# Shaping a minibinder against chorismate mutase

The target is chorismate mutase from Lapidilactobacillus, an enzyme that converts chorismate to prephenate on the way to phenylalanine and tyrosine. The site considered here combines a helical surface with a neighbouring loop.

The target sequence, which may represent one domain of the protein, is: MLEQERAEIDQIDQQLMPLLAQRLQVGQRIAAVKHQHQLPLVDRRREAQVYEQIGQRVPAEQAEYVRTLYADILLVSKQYQARLIKAWQDEADGQSAPDADQSKLK

The starting binder, a helical miniprotein of 94 residues, is: SRRARRRIERAAEEFDEAVDEAAEPGDQVADEVAREFFDVILEFSVYAKSEEVGEEVARAMRKVIRRARREGVLTARGARRIERLIRAMLRDLR

On the target, the loop runs through L39, P40, L41 and V42. The helical surface mixes nonpolar residues, including A71, L75, A82 and I85, with polar and charged ones such as D72, K78, Q79, K86, Q89 and D90.

All structures and binding effects described here are inferred by computation, and none is measured. Each design makes one or two substitutions in the working design, meaning the best binder so far, and is compared with it.

## The binder's second helix: around positions 42 to 47

What does a bulky aromatic side chain do at binder position 43? E43W, in the second helix, is predicted to impair binding. It exchanges a negative charge for a large ring system. Neither the starting binder nor this design can be placed reliably on the target, so no particular contact accounts for the difference, and the starting binder remains the working design.

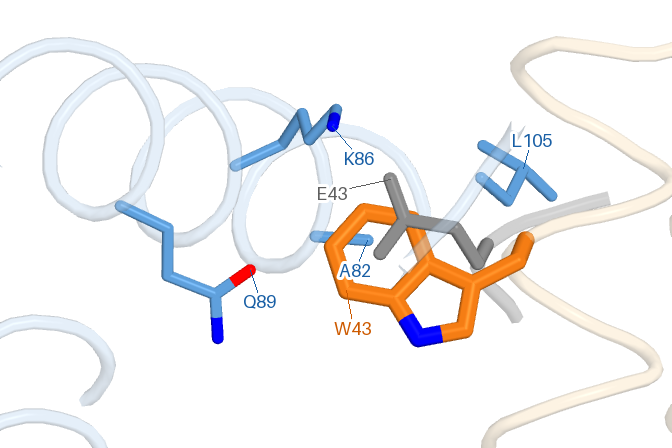
E43W is shown near target A82, K86 and Q89, with the old binder laid onto the new pose, the old side chain in gray, the new one in orange and target residues in blue. Each close-up shows one of several predicted models, with close polar atoms joined by dashes; the text goes by what most predictions agree on, which may be fewer bonds.

How does a neutral amide at position 43 fare alongside phenylalanine at 47? E43N with Y47F scores below the working design. The first substitution shortens the side chain and removes its charge, while the second takes the hydroxyl off an aromatic ring. The binding arrangement stays uncertain, and the effects of the two cannot be separated. Neither is kept.

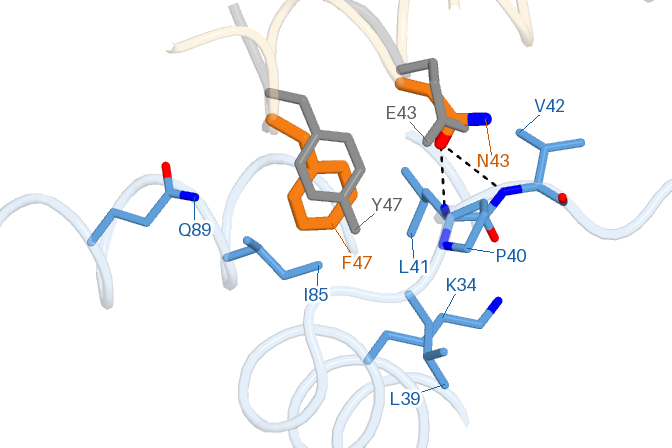
Y47F and E43N are shown with target residues including L39, P40, L41, V42 and I85.

Would a flexible, nonpolar side chain suit position 43? E43M is expected to reduce affinity. Methionine has roughly the reach of glutamate but lacks its charged, strongly hydrogen-bonding tip. With no dependable model of either complex, that difference cannot be tied to a contact, and the glutamate stays.

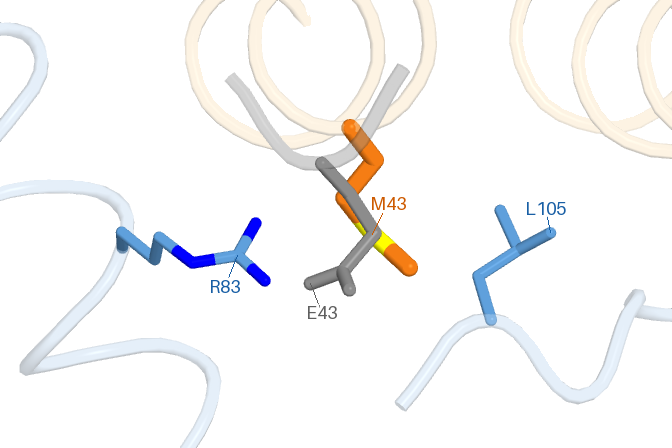
E43M is shown near target R83 and L105, with the old binder laid onto the new pose.

What follows from placing leucine in the first helix and proline in the second? R5L with L42P is predicted to be harmful. Proline lacks the backbone hydrogen that a helix uses for its internal bonds, so it may distort the second helix. R5L removes a positive charge at the same time, however, and the binder's placement is unresolved before and after. Either could be responsible, and both are dropped.

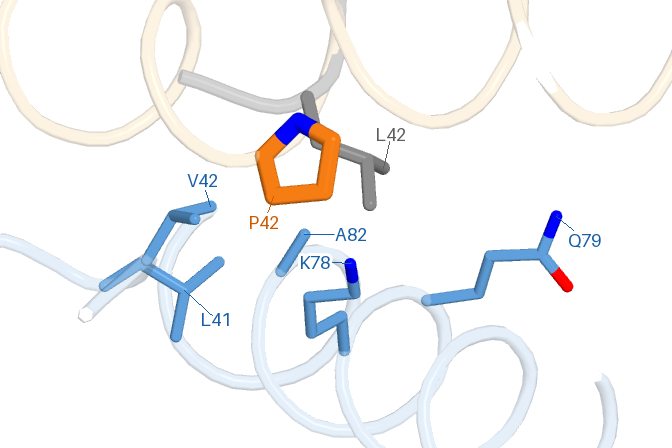
L42P is shown with target L41, V42, K78, Q79 and A82.

Can a shorter acid stand in at position 43? The E43D design is predicted to bind worse. Aspartate keeps the negative charge but holds it one carbon closer to the backbone. This hints that charge alone is not enough, although neither complex is defined well enough to show why.

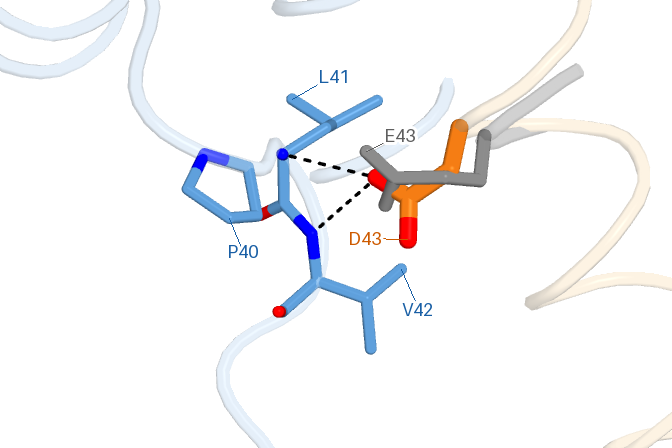
E43D is shown beside target P40, L41 and V42.

How does position 42 respond to an aromatic ring? L42Y scores below the working design. Tyrosine is longer and flatter than leucine and ends in a polar hydroxyl. Its shape may be a poorer match, but there are no trustworthy contacts to confirm this, and leucine is retained.

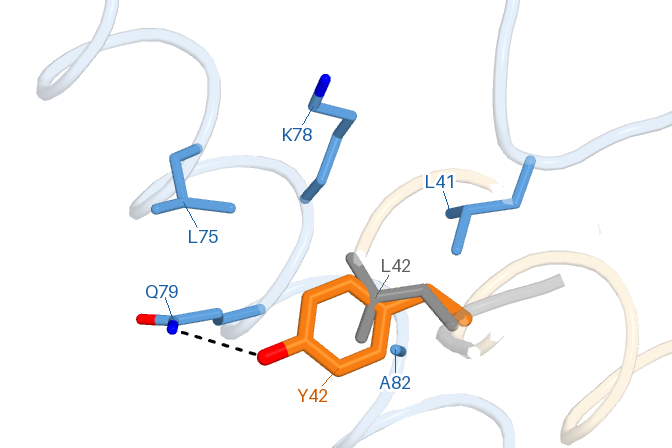
L42Y is shown with target L41, L75, K78, Q79 and A82.

What happens when the ring at position 47 gives way to a small amide? Y47N is predicted to improve binding. The binder now adopts a defined position on the target, although its N47 makes no consistent contact there at this stage. One possible reading is that removing the bulky tyrosine lets the end of the second helix settle beside the target loop. Y47N is carried forward in the new working design.

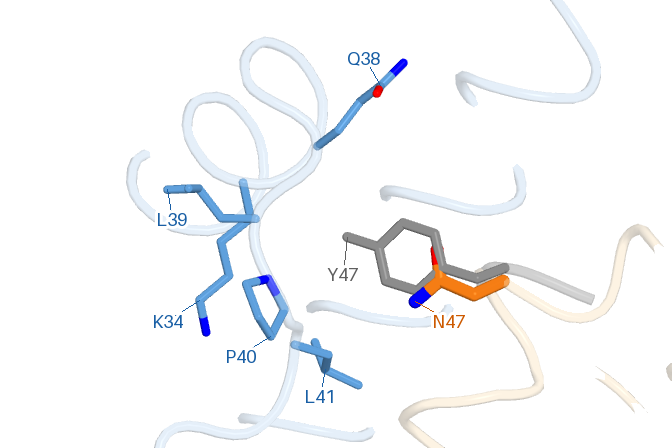
Y47N is shown near target K34, Q38, L39, P40 and L41.

Does the shorter acid at position 43 behave differently with N47 in the binder? Here E43D is predicted to impair binding severely. In the working design, binder E43 rests against target P40 and L41 and forms hydrogen bonds to the backbone of target L41 and V42. With aspartate, the binder no longer has a clear placement.

A carboxylate is a good partner for exposed backbone NH groups in a loop, but such bonds depend closely on distance and angle. Aspartate probably falls short of them, and E43 stays.

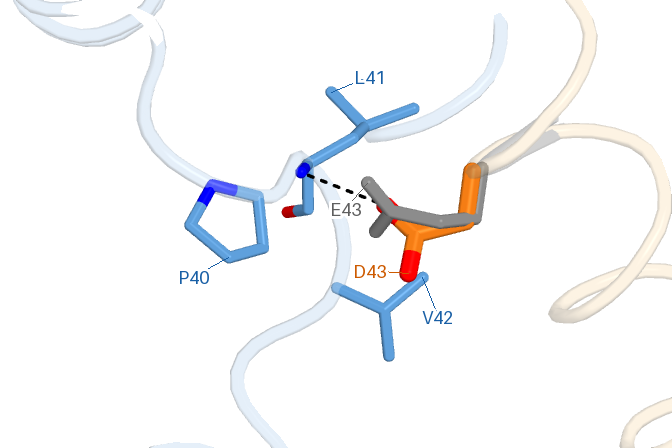
E43D is shown with target loop residues P40, L41 and V42.

## Earlier turns of the second helix: positions 38 and 34

Is a ring or a flexible chain preferred at binder position 38? F38M is expected to enhance affinity. Both phenylalanine and methionine lie against target L75, so the partner is unchanged and the contact remains nonpolar. Methionine can bend in ways a rigid ring cannot, which may let it fit more closely around the branched leucine. F38M joins Y47N in the working design.

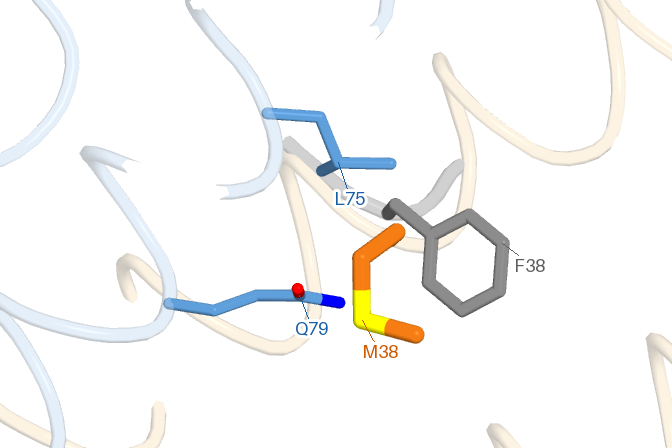
F38M is shown beside target L75 and Q79.

What does a long, charged side chain do one helical turn earlier? A34R is predicted to be helpful. Neither alanine nor arginine at this position keeps a contact with the target, so the interface does not explain the gain. Arginine might support the binder's own helix by pairing with nearby acidic residues, but that is conjecture. The working design takes on A34R.

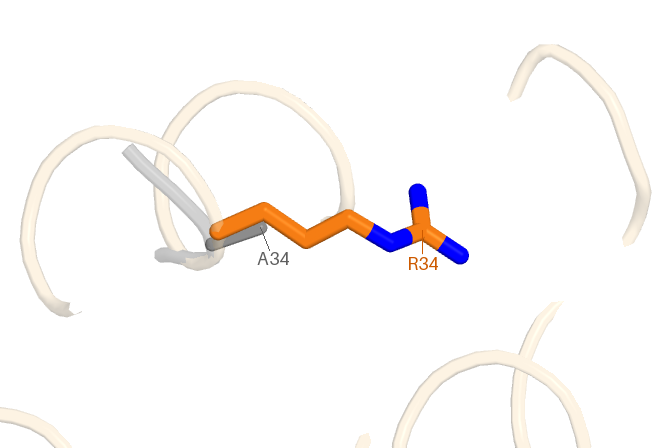
A34R is shown with no target residue close enough to be drawn.

## Where the target loop meets the target helix

Can position 43 take the opposite charge? E43R scores far below the working design. Binder E43 lies against target P40 and L41 and bonds to the backbone of L41 and V42, whereas the arginine design cannot be positioned with any certainty. Arginine's side chain donates hydrogen bonds where glutamate's accepts them, so it is unlikely to satisfy the same backbone groups. The substitution is discarded.

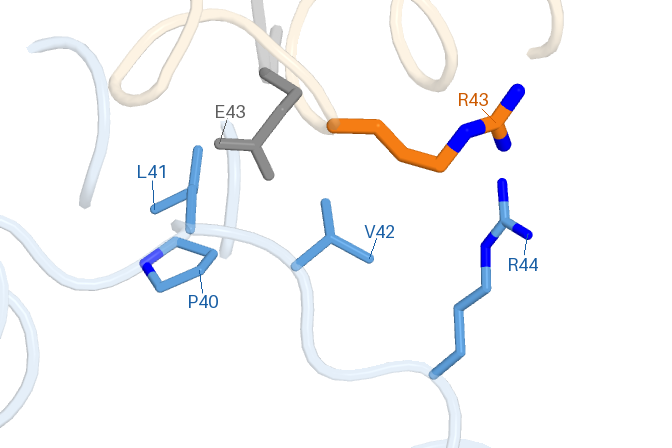
E43R is shown with target P40, L41, V42 and R44.

How does a longer, polar residue fare at binder position 46? V46Q is expected to reduce affinity greatly. The valine side chain nestles against target A82 and I85, while its backbone forms a hydrogen bond with target Q89. With glutamine, no reliable binding arrangement emerges.

Glutamine could in principle offer the same backbone bond, so the side chain is the likelier cause. A compact nonpolar patch suits valine and would give a longer amide little room and few polar partners. V46 remains.

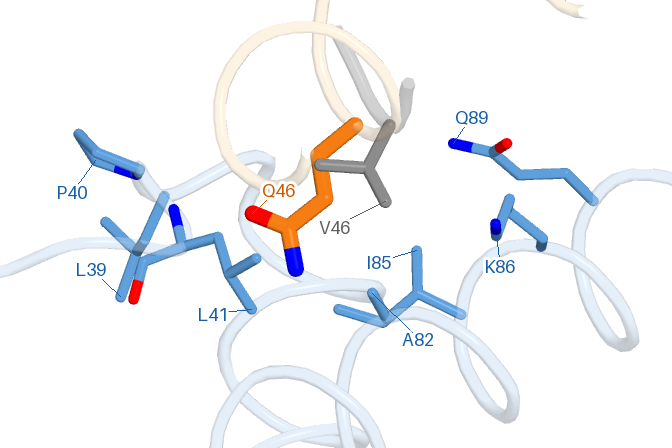
V46Q is shown near target L41, A82, I85 and Q89, with the variant laid onto the earlier design's pose.

And what does glutamine do at position 42? The L42Q design is predicted to bind much worse. Binder L42 sits against target K78 and Q79, whose side chains have hydrocarbon stretches beneath their polar ends. Glutamine still touches target Q79 and reaches A82, but loses K78. Leucine probably serves as a well-fitted nonpolar cover for those stretches, whereas burying an amide there would cost it favourable interactions with water. L42 is kept.

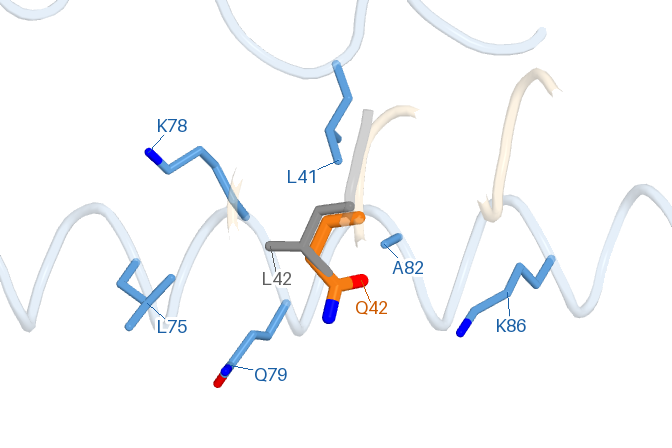
L42Q is shown among target residues including L75, K78, Q79 and A82.

## Along the target helix: K78 to Q89

What if the acid at position 9, in the binder's first helix, becomes nonpolar? E9I is predicted to be harmful. Binder E9 forms a salt bridge with target K86, while isoleucine finds no lasting partner on the target. Losing that pairing with nothing in return may contribute, although this does not establish that the position needs an acid. The working design is unchanged.

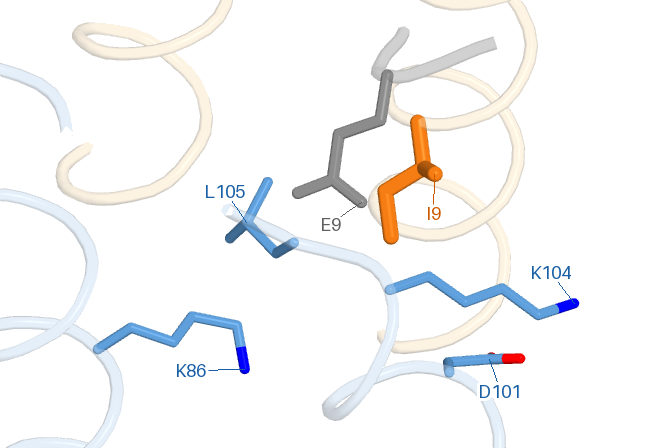
E9I is shown with target K86, D101, K104 and L105.

Does it matter where the side chain at position 42 branches? L42I scores below the working design. Isoleucine keeps leucine's contacts with target K78 and Q79 and also touches target L41, so the list of partners does not explain the decline. Branching next to the backbone may give a less comfortable fit or a less stable helix. Leucine stays, though the smaller penalty than for L42Q is consistent with a preference for aliphatic side chains here.

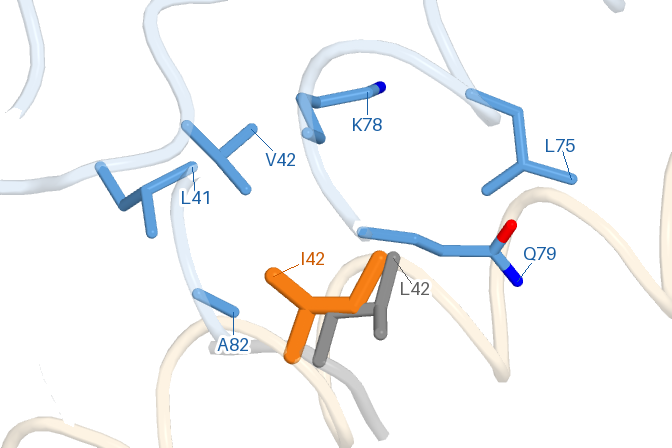
L42I is shown among target residues including L41, K78, Q79 and A82.

What comes of reversing the charge at position 9 while enlarging a nonpolar residue in the third helix? E9R with V57L is predicted to improve binding substantially. The salt bridge from binder E9 to target K86 disappears, and R9 has no persistent target partner. Position 57 has none either, as valine or as leucine. Elsewhere, K49 in a binder loop gains a hydrogen bond to target Q89.

The benefit may therefore be indirect. Leucine generally favours helices more than valine does and could adjust the binder's internal packing, while arginine alters the charge balance of the first helix. Neither substitution is tested alone, so neither can take the credit. Both enter the working design.

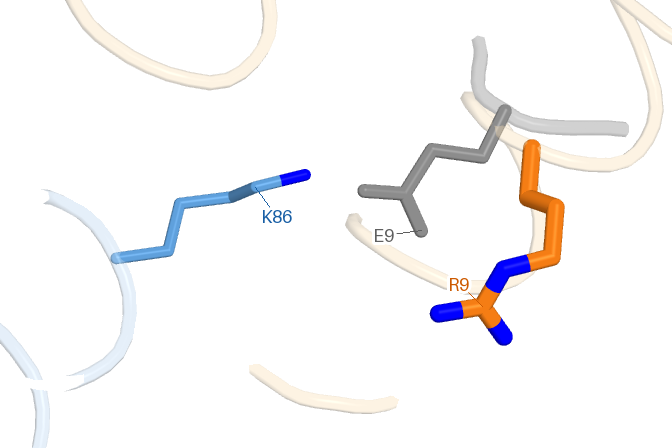
E9R is shown beside target K86.

## The binder's amino end and the target loop

Does the identity of the binder's first residue matter? S1N is predicted to impair binding. Neither serine nor asparagine at this loop position holds a contact with the target, yet the hydrogen bond between binder K49 and target Q89 is lost. That loss may contribute, but the contacts do not reveal how a change at the chain's end would cause it. Serine is retained.

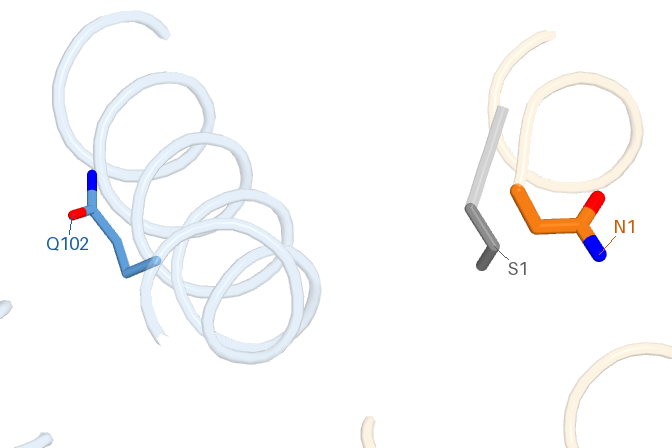
S1N is shown near target Q102.

How does glutamine at position 6 combine with valine at position 43? R6Q with E43V is expected to reduce affinity sharply. Binder R6, in the first helix, has no regular target partner, while E43 lies against target P40 and L41 and bonds to the backbone of L41 and V42. After the substitutions, the binder's placement becomes uncertain. Valine's side chain cannot form those bonds, making E43V the likelier cause, though a contribution from R6Q cannot be excluded. Neither is adopted.

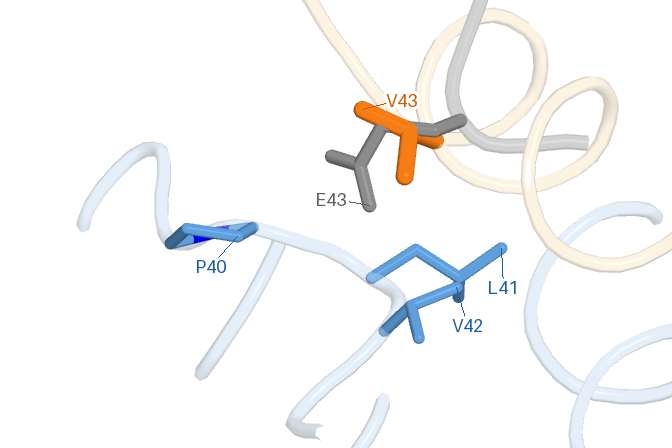
E43V is shown with target P40, L41 and V42, with the variant laid onto the earlier design's pose.

## The interface as a whole

The best design overall carries E9R, A34R, F38M, Y47N and V57L. It scores far above the starting binder and has a well-defined predicted interface.

Its sequence is: SRRARRRIRRAAEEFDEAVDEAAEPGDQVADEVRREFMDVILEFSVNAKSEEVGEELARAMRKVIRRARREGVLTARGARRIERLIRAMLRDLR

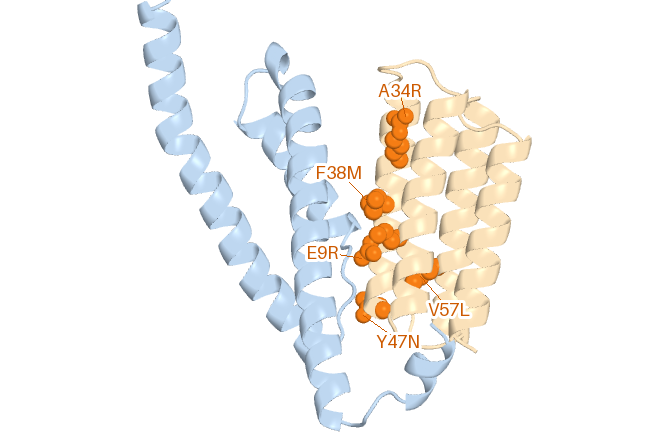
The whole final complex is shown with the target in pale blue, the binder in pale orange and the side chains that differ from the start as orange spheres.

The predictions favour a binder whose second helix spans the target's loop and helical surface. At the loop, they favour glutamate at binder position 43, apparently for both its reach and its ability to accept hydrogen bonds from the backbone of target L41 and V42. At binder position 47, asparagine is preferred to tyrosine, and in the final model it bonds to the backbone of target L39.

Along the target helix, the preference is for nonpolar side chains of particular shapes: flexible binder M38 against target L75, binder L42 against target K78 and Q79, and compact binder V46 against target A82 and I85.

Polar contacts border this strip. Binder R35, D39 and R5 form salt bridges with target D72, K78 and D90 respectively, although binder D39 also lies near the like charge of target E47. Binder R5 and K49 form hydrogen bonds with target Q89, and binder R5 and S45 rest against target K86. None of these binder residues is varied alone, so their individual value is uncertain. Positions without a steady partner also deserve attention, as A34R and the pairing of E9R with V57L suggest.

The predictions argue most strongly against shortening E43 or reversing its charge, and against putting glutamine at binder position 42 or 46. They also disfavour tryptophan or methionine at 43 and tyrosine or isoleucine at 42, where even a close chemical relative of leucine is predicted to bind worse.